The target was a flavodoxin-like domain-containing protein from Spirochaetales, and the sequence used may be just one domain of it.

Target sequence: MFNVAIIYAPQKSELKGLAEIIKDAFNTKNFKVNIKSASQAGIPDIAAAEILILAANSSGSTPIHSDFSEILRALNGVNLAGRLAGFCTVNTSDTLKAFKEVLNDSEAVIGPELFLSAKGEKERKAEIKSWIEELSGKFEEMTQKYGI

The binder was a 69-residue minibinder, starting from this sequence: QSRKYRYNFLYRKDKGDYIAYDHDEGEPVALVDTNLKVVQVSDKPLSEEEIEEIKAEALAHMEKFGIKQ

Computed backbone of the complex, before any changes:
Amino acid sequence: MFNVAIIYAPQKSELKGLAEIIKDAFNTKNFKVNIKSASQAGIPDIAAAEILILAANSSGSTPIHSDFSEILRALNGVNLAGRLAGFCTVNTSDTLKAFKEVLNDSEAVIGPELFLSAKGEKERKAEIKSWIEELSGKFEEMTQKYGI
Amino acid sequence: QSRKYRYNFLYRKDKGDYIAYDHDEGEPVALVDTNLKVVQVSDKPLSEEEIEEIKAEALAHMEKFGIKQ
């Protein structure tokens, strides 16, 4: 069974509910999924996971909500080889670009991104389900390539 | 889908070593340098078999992902 870490921000926002929808989209026969607010997350939460999902909105002039600041700073000192990263946002594609820039040198495989454009709950669940199926397919390719 | 390895590894660029995590518990258990020197960080002692498994999995990780010895 593989570990998924979902780290989201802001702590008190629709992103918490979206993180739960993302968790429910994973096949629990294959994945153990943990959710944490970025303000409470640390390197151990990332280190234990093979799939890292970062879900955030922007805050003010900052493209990634400031709850992520400490974890992203700490990530500069580590190598994430063997992990797949997926990024999700609801308010601006600038957040997705910023996540990619932060993780570009990390050795993580960068997976498909989601800008969640749907407004209805059913449509949001469908977009998220499709995205997680795509992420899971990419991860399956990685397990075969690297023998994990 | 089954996972082949017991441990997960995070390479620390500034230290030049790995933290080894027990994959199922998510707890750090050892530091492993690129020469495969193991230093226990868990409270419970690592057995000789666990130490050899950590070394073998760390070496596999270095080879798979191009981290230099």

The site on the target brought together its first residues (M1 to N3), a helix and loop from I43 to E50, the stretch from N76 to R83, and the chain's end around Y146 and I148. Each round made one or more swaps in the working design, the best binder so far, and was judged against it. All structures and binding changes described here were computational predictions, not experimental observations.

## Round 1: H23->F

The loop swap H23->F lowered predicted affinity. Histidine had hydrogen-bonded to target N3 and E50, which a phenylalanine side chain cannot do. That loss may have mattered, but the variant could not be placed reliably on the target.

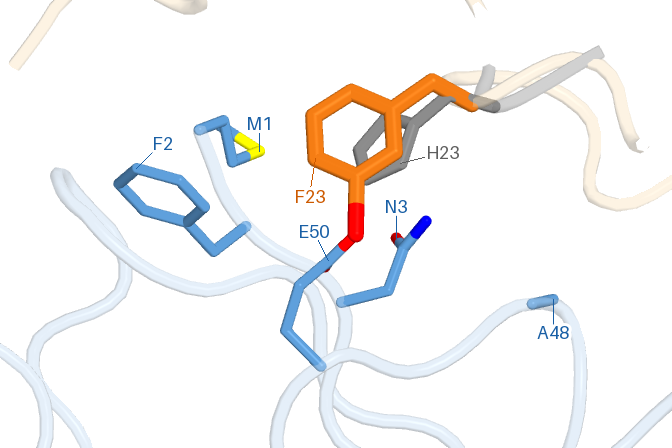
H23->F near target N3, A48 and E50, with the old side chain gray, the new one orange and target residues blue. Here and below, any dashes link polar atoms that lie close in one sampled model; a bond that most other predictions lack is treated as absent in the text.

## Round 2: F9->V

F9->V, in the first strand, was predicted to be strongly deleterious. F9 had hydrogen-bonded to target R83 through its backbone, which valine could also supply, so that contact did not explain the result. No dependable complex emerged, and the ring may have been supporting the binder's own fold.

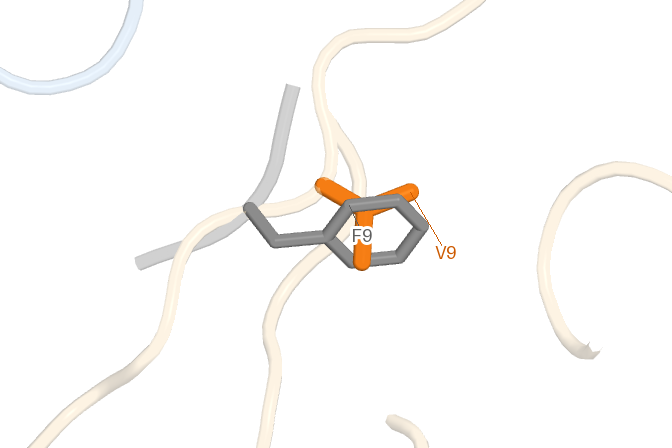
F9->V, with the variant laid onto the working design's pose.

## Round 3: L10->Q

With L10->Q, predicted affinity fell sharply. This first-strand leucine had rested against target A47 and V78, whereas the variant's binding mode was uncertain. A polar amide was probably a poor match for those nonpolar side chains, since burying it means giving up bonds to water.

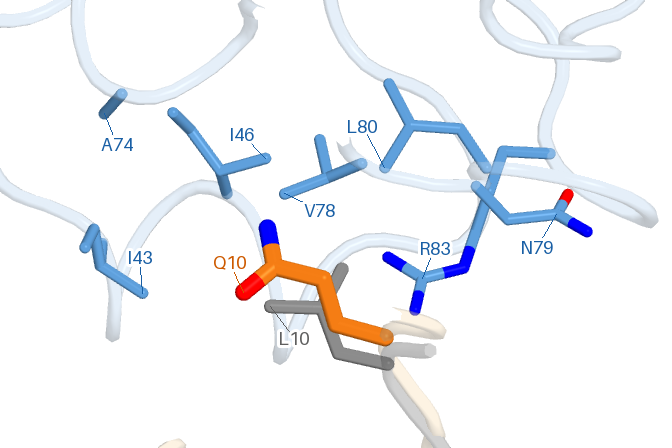
L10->Q among target I43, I46, V78, L80 and R83.

## Round 4: H23->Y

H23->Y ranked lower than the working design. The variant had no trustworthy placement, leaving it unclear whether tyrosine could replace histidine's hydrogen bonds to target N3 and E50. In the starting sequence, a larger ring was disfavored here with or without a hydroxyl.

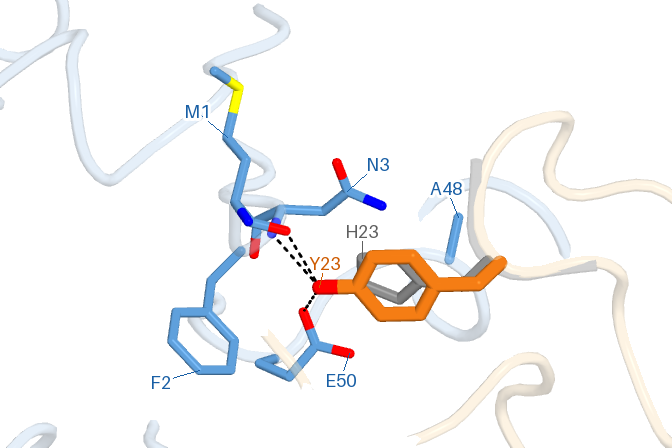
H23->Y beside target N3, A48 and E50.

## Round 5: S2->K

With S2->K, predicted affinity rose sharply, and the variant became the working design. Both serine and lysine only grazed target F2, so direct contact did not explain the gain.

The changes lay elsewhere. Binder R3 and N8 gained hydrogen bonds to the backbones of target M1 and A49, respectively, and binder K4 settled against target I148. Meanwhile, binder K13 lost its packing with target N79, and binder H23 its backbone bond to target N3. Lysine may have acted indirectly, through its charge or the shape of the N-terminal loop.

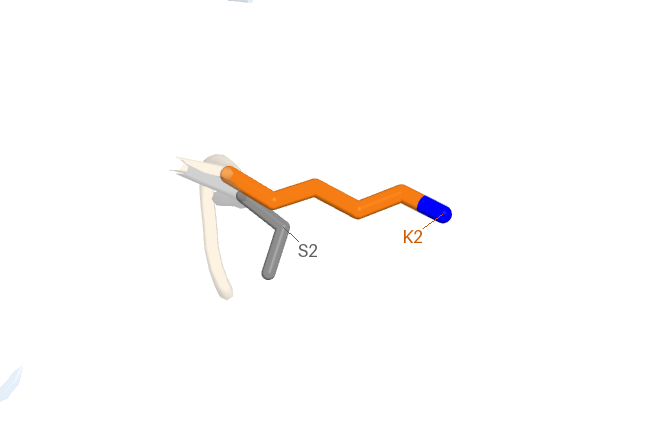
S2->K, with no target residue close enough to be drawn.

## Round 6: Positions 23, 28, 64 and 68

The combination of H23->Y, P28->I, K64->R and K68->P was favored by the calculation, and all four swaps were carried forward. Y23 gave up histidine's hydrogen bond to target N3 but still lay against that residue and bonded to target E50. It also reached target A48, adding packing and a hydrogen bond to its backbone, as suits a ring tipped with a hydroxyl.

I28 covered target P44, as proline had. R64 kept lysine's contacts with target Y146, exchanging a bond to target G147 for packing against I148. P68 met target N79, where lysine had made no lasting contact. Elsewhere, binder R3 gained a bond to target N3 and binder Y5 engaged target F2 and E50, while binder N8 lost its hydrogen bonds to the target.

No single swap could take the credit. H23->Y had been disfavored alone, so either its new surroundings suited it better or the other swaps outweighed its cost.

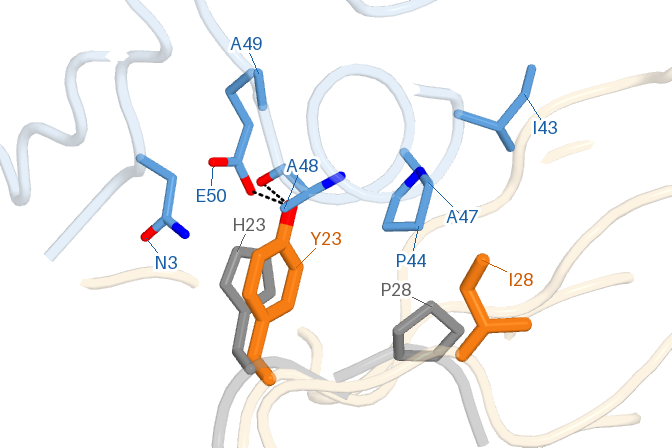
H23->Y and P28->I with target N3, P44, A47, A48 and E50.

## Round 7: H61->F

The helix swap H61->F was predicted to be neutral and was not kept. Phenylalanine leaned on target A81, which histidine had only brushed, but closer contact with so small a side chain apparently added little.

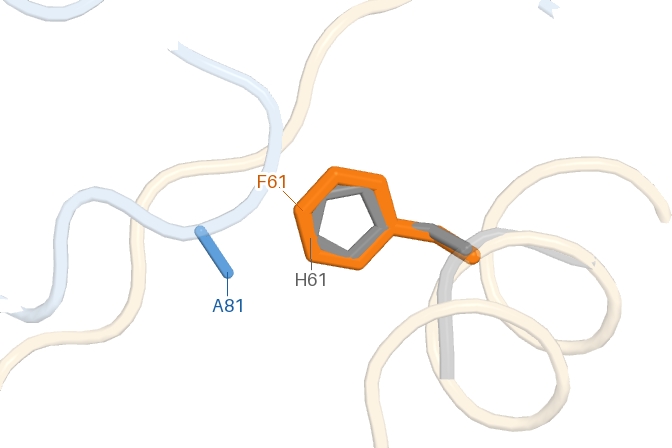
H61->F next to target A81.

## Round 8: Positions 3, 21, 28 and 65

Together, R3->A, Y21->D, I28->H and F65->Y were expected to give a much weaker binder. R3 had formed a salt bridge with target E50 and contacted target M1, F2 and N3, a reach that alanine lacks. Y21 had covered target A47 and A48, and I28 target P44, all nonpolar surfaces likely to suit aspartate or histidine less well. F65 had lain against target A81, G82 and Y146. No reliable complex was obtained, and the blame could not be divided from this round alone.

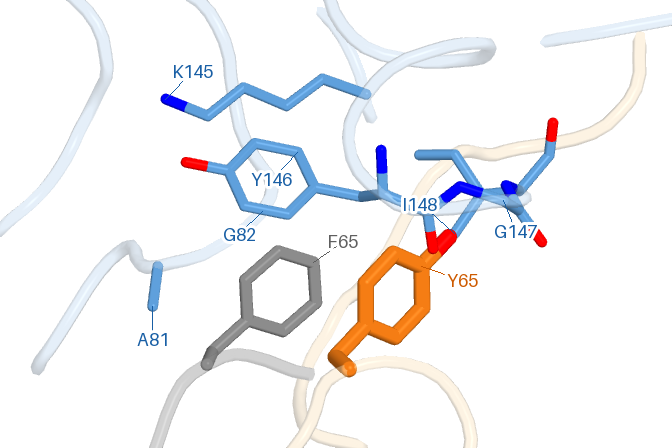
F65->Y, laid onto the working design's pose, near target A81, G82 and Y146.

## Round 9: F65->Y

On its own, F65->Y left predicted affinity about unchanged, and F65 stayed. Tyrosine covered the same target residues, A81, G82 and Y146, so the patch seemed to tolerate a hydroxyl. This pointed to the other swaps as the likelier cause of the fall in round 8.

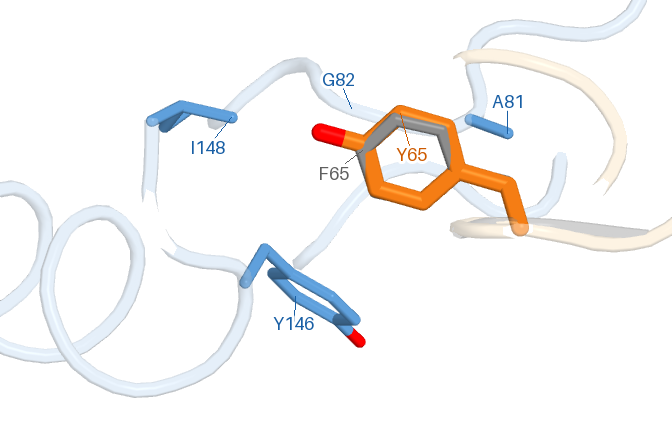
F65->Y with target A81, G82, Y146 and I148.

## Round 10: Positions 2, 5, 8 and 10

The variant carrying K2->D, Y5->K, N8->Y and L10->Y ranked far lower. L10 had nestled among target I43, I46, A47, V78 and R83, where tyrosine may have been too bulky. The ring of Y5 had lain against target F2, E50 and I148, a fit lysine might not reproduce. K2 and N8 had made only glancing contacts, although aspartate reversed the charge introduced in round 5. These explanations stayed tentative because the variant had no convincing bound position.

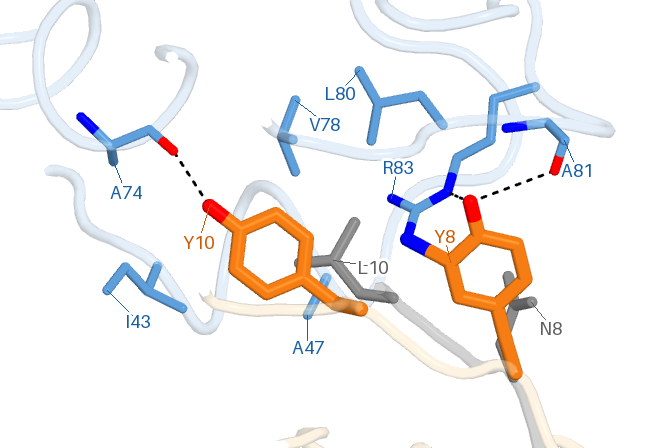
L10->Y and N8->Y near target I43, A47, V78, L80 and R83.

## Round 11: Q1->F

Q1->F ranked about level with the working design and was set aside. Glutamine had touched target F2 and hydrogen-bonded to target T143. Phenylalanine lost that bond but spread across target F2, F31, F139, E140 and T143. The wider packing may simply have offset the lost polar contact.

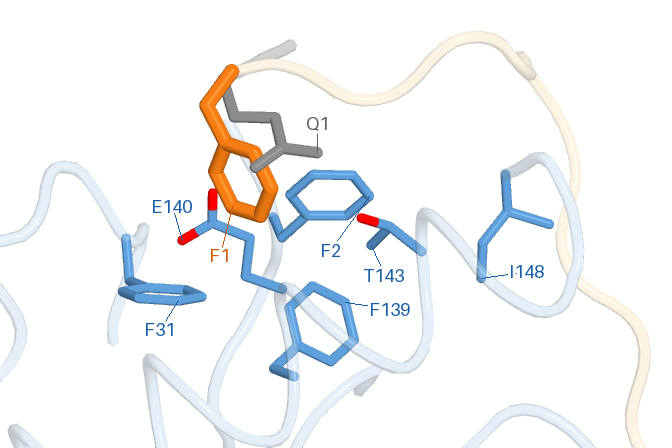
Q1->F among target F2, F31, F139, E140 and T143.

## Round 12: Positions 12, 13, 28 and 65

The calculation strongly disfavored R12->K, K13->R, I28->V and F65->M as a set. Locally, little seemed amiss. K12 remained peripheral, and R13 kept lysine's contacts while adding bonds to the backbones of target V78 and D105. V28 and M65 met the same target residues as their predecessors.

Farther away, binder Q1 gained a backbone bond to target N30, but binder R3 lost its salt bridge to target E50 and its bond to N3, and binder Y5 left target F2. Those losses may have outweighed the new bonds, a reason to inspect the whole interface even after conservative swaps.

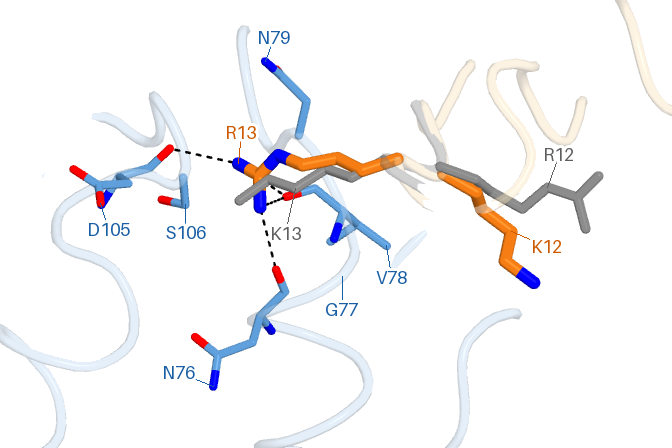
K13->R and R12->K near target N76, G77, V78 and D105.

## Round 13: Positions 8, 18, 23 and 46

Predicted affinity fell with N8->T, Y18->L, Y23->D and L46->V. T8 gained a hydrogen bond to the backbone of target A47, while binder positions 18 and 46 had no stable target contact before or after. D23 bonded to target N3 but lost tyrosine's packing and its bonds to target A48 and E50, and its negative charge may have been unwelcome near that glutamate. Binder R3 also lost its bonds to target M1 and N3, now resting against M1, and binder Y5 came off target F2.

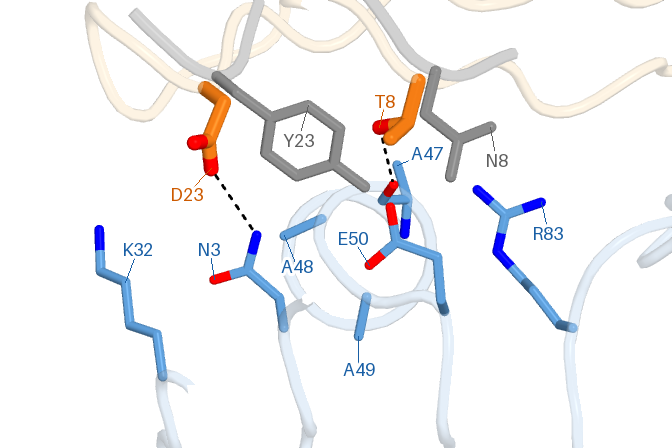
Y23->D and N8->T with target N3, A47, A48, E50 and R83.

## Round 14: D14->E

D14->E was neither favored nor disfavored, so D14 remained. Both acidic side chains left this loop position just skimming target G77, and the extra length found no new partner.

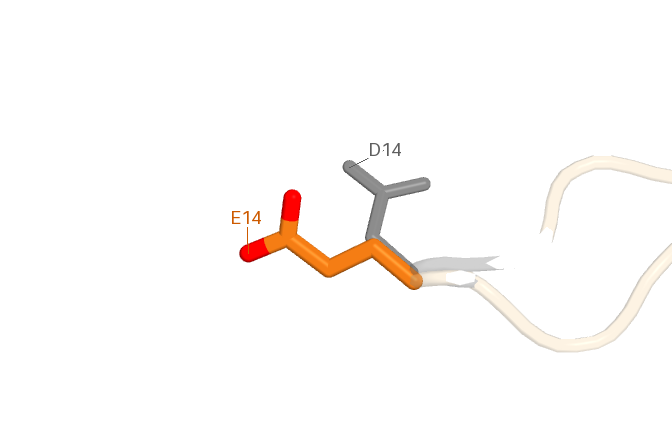
D14->E, with no target residue near enough to show.

## Round 15: R64->K

The reversion R64->K was predicted to be neutral and was not adopted. Lysine stayed against target I148, lost the packing with target Y146, and bonded to the backbone of G147 instead of Y146. Either long, positive side chain seemed to serve, suggesting that arginine had contributed little to the gain in round 6.

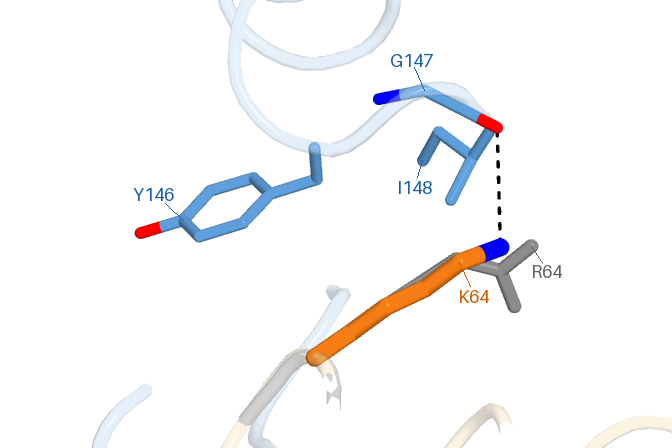
R64->K beside target Y146, G147 and I148.

## Round 16: Positions 5, 10, 64 and 65

A much weaker binder was expected from Y5->S, L10->M, R64->H and F65->A. M10 still occupied the nonpolar patch, keeping target I46, A47 and V78 and exchanging I43 and R83 for L80. The shorter S5, H64 and A65 all lost steady contact with the target, giving up packing around its F2, A81, Y146 and I148. Binder R3, K13 and Y23 also lost bonds to target N3, N76 and E50, respectively. Stripping away so much packing at once was the likely cause, though methionine's own effect was not isolated.

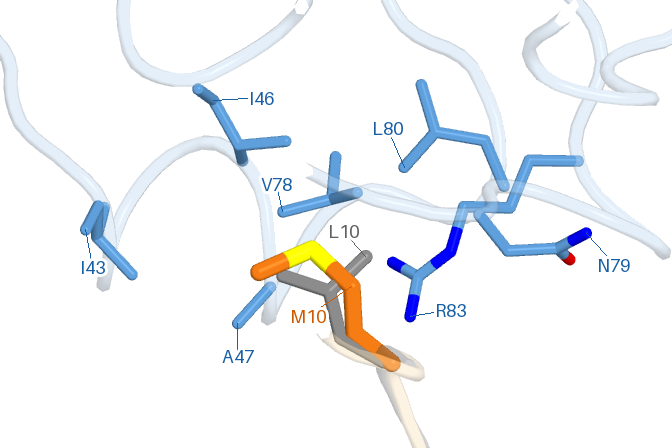
L10->M among target I43, I46, A47, V78, L80 and R83.

## Round 17: Positions 2, 21, 23 and 61

Combining K2->F, Y21->S, Y23->T and H61->Y was predicted to be deleterious. Binder position 2 still hardly met the target. S21 kept target A47 but lost A48, and T23 offered only a backbone bond to target N3. Binder Y5 also lost its contact with target F2 and its bond to E50.

New hydrogen bonds linked binder Y61 to target A81, binder N8 to target A49 and R83, and binder D24 to target K32. They apparently could not make up for the losses, which included two aromatic rings and the lysine at position 2.

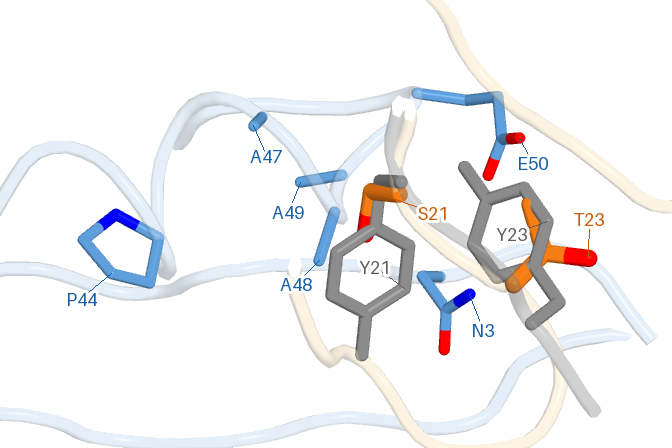
Y23->T and Y21->S near target N3, P44, A47, A48 and E50.

## Round 18: R64->T

Predicted affinity held about steady with R64->T, and the working design stood. Threonine still touched target Y146 but lost the bond to its backbone and the packing with target I148. Binder I28 gained contact with target A47, while binder Y5 let go of target F2 and E50. Neither a positive charge at position 64 nor those Y5 contacts therefore seemed essential.

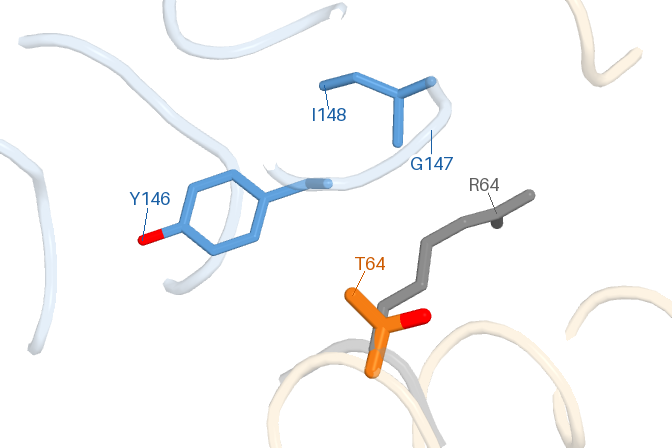
R64->T beside target Y146, G147 and I148.

## What the predictions favored

The best design overall came from round 6 and carried S2->K, H23->Y, P28->I, K64->R and K68->P. It ranked far higher than the start, and its interface was predicted with confidence.

Final sequence: QKRKYRYNFLYRKDKGDYIAYDYDEGEIVALVDTNLKVVQVSDKPLSEEEIEEIKAEALAHMERFGIPQ

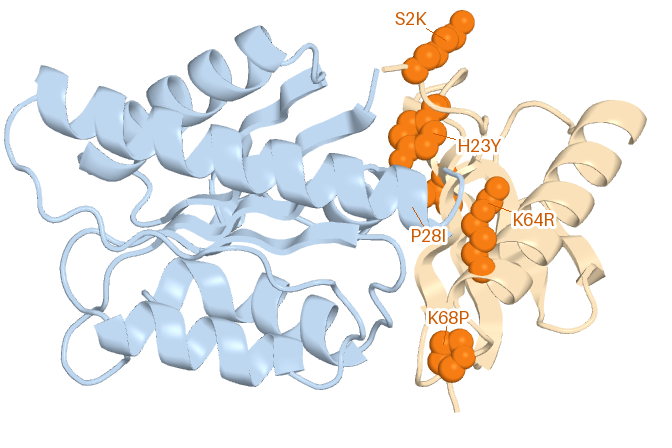
The whole final complex, with the target pale blue, the binder pale orange and side chains that differ from the start as orange spheres.

The predictions favored a binder whose first strand and following loop made backbone hydrogen bonds, through F9, Y11 and K13, to target R83, N79 and G77. Within that strand, they strongly preferred phenylalanine to valine at position 9, and leucine to polar glutamine at position 10, facing target A47 and V78. Lysine at binder position 2 gave the only gain traced to a single swap, though its mechanism was unclear.

Evidence from combined swaps, which was less direct, supported arginine at binder position 3 to pair with target E50, tyrosines at 21 and 23 over target A47 and A48, and a nonpolar residue at 28 against target P44. Y23 was favored only alongside other swaps. At binder position 65, either phenylalanine or tyrosine suited target A81, G82 and Y146, while binder positions 1, 14, 61 and 64 tolerated the single swaps tried without benefit.

The predictions argued against polar side chains on the nonpolar patches, shrinking several contact residues at once, and changes that disturbed binder R3's salt bridge, even when new hydrogen bonds appeared elsewhere.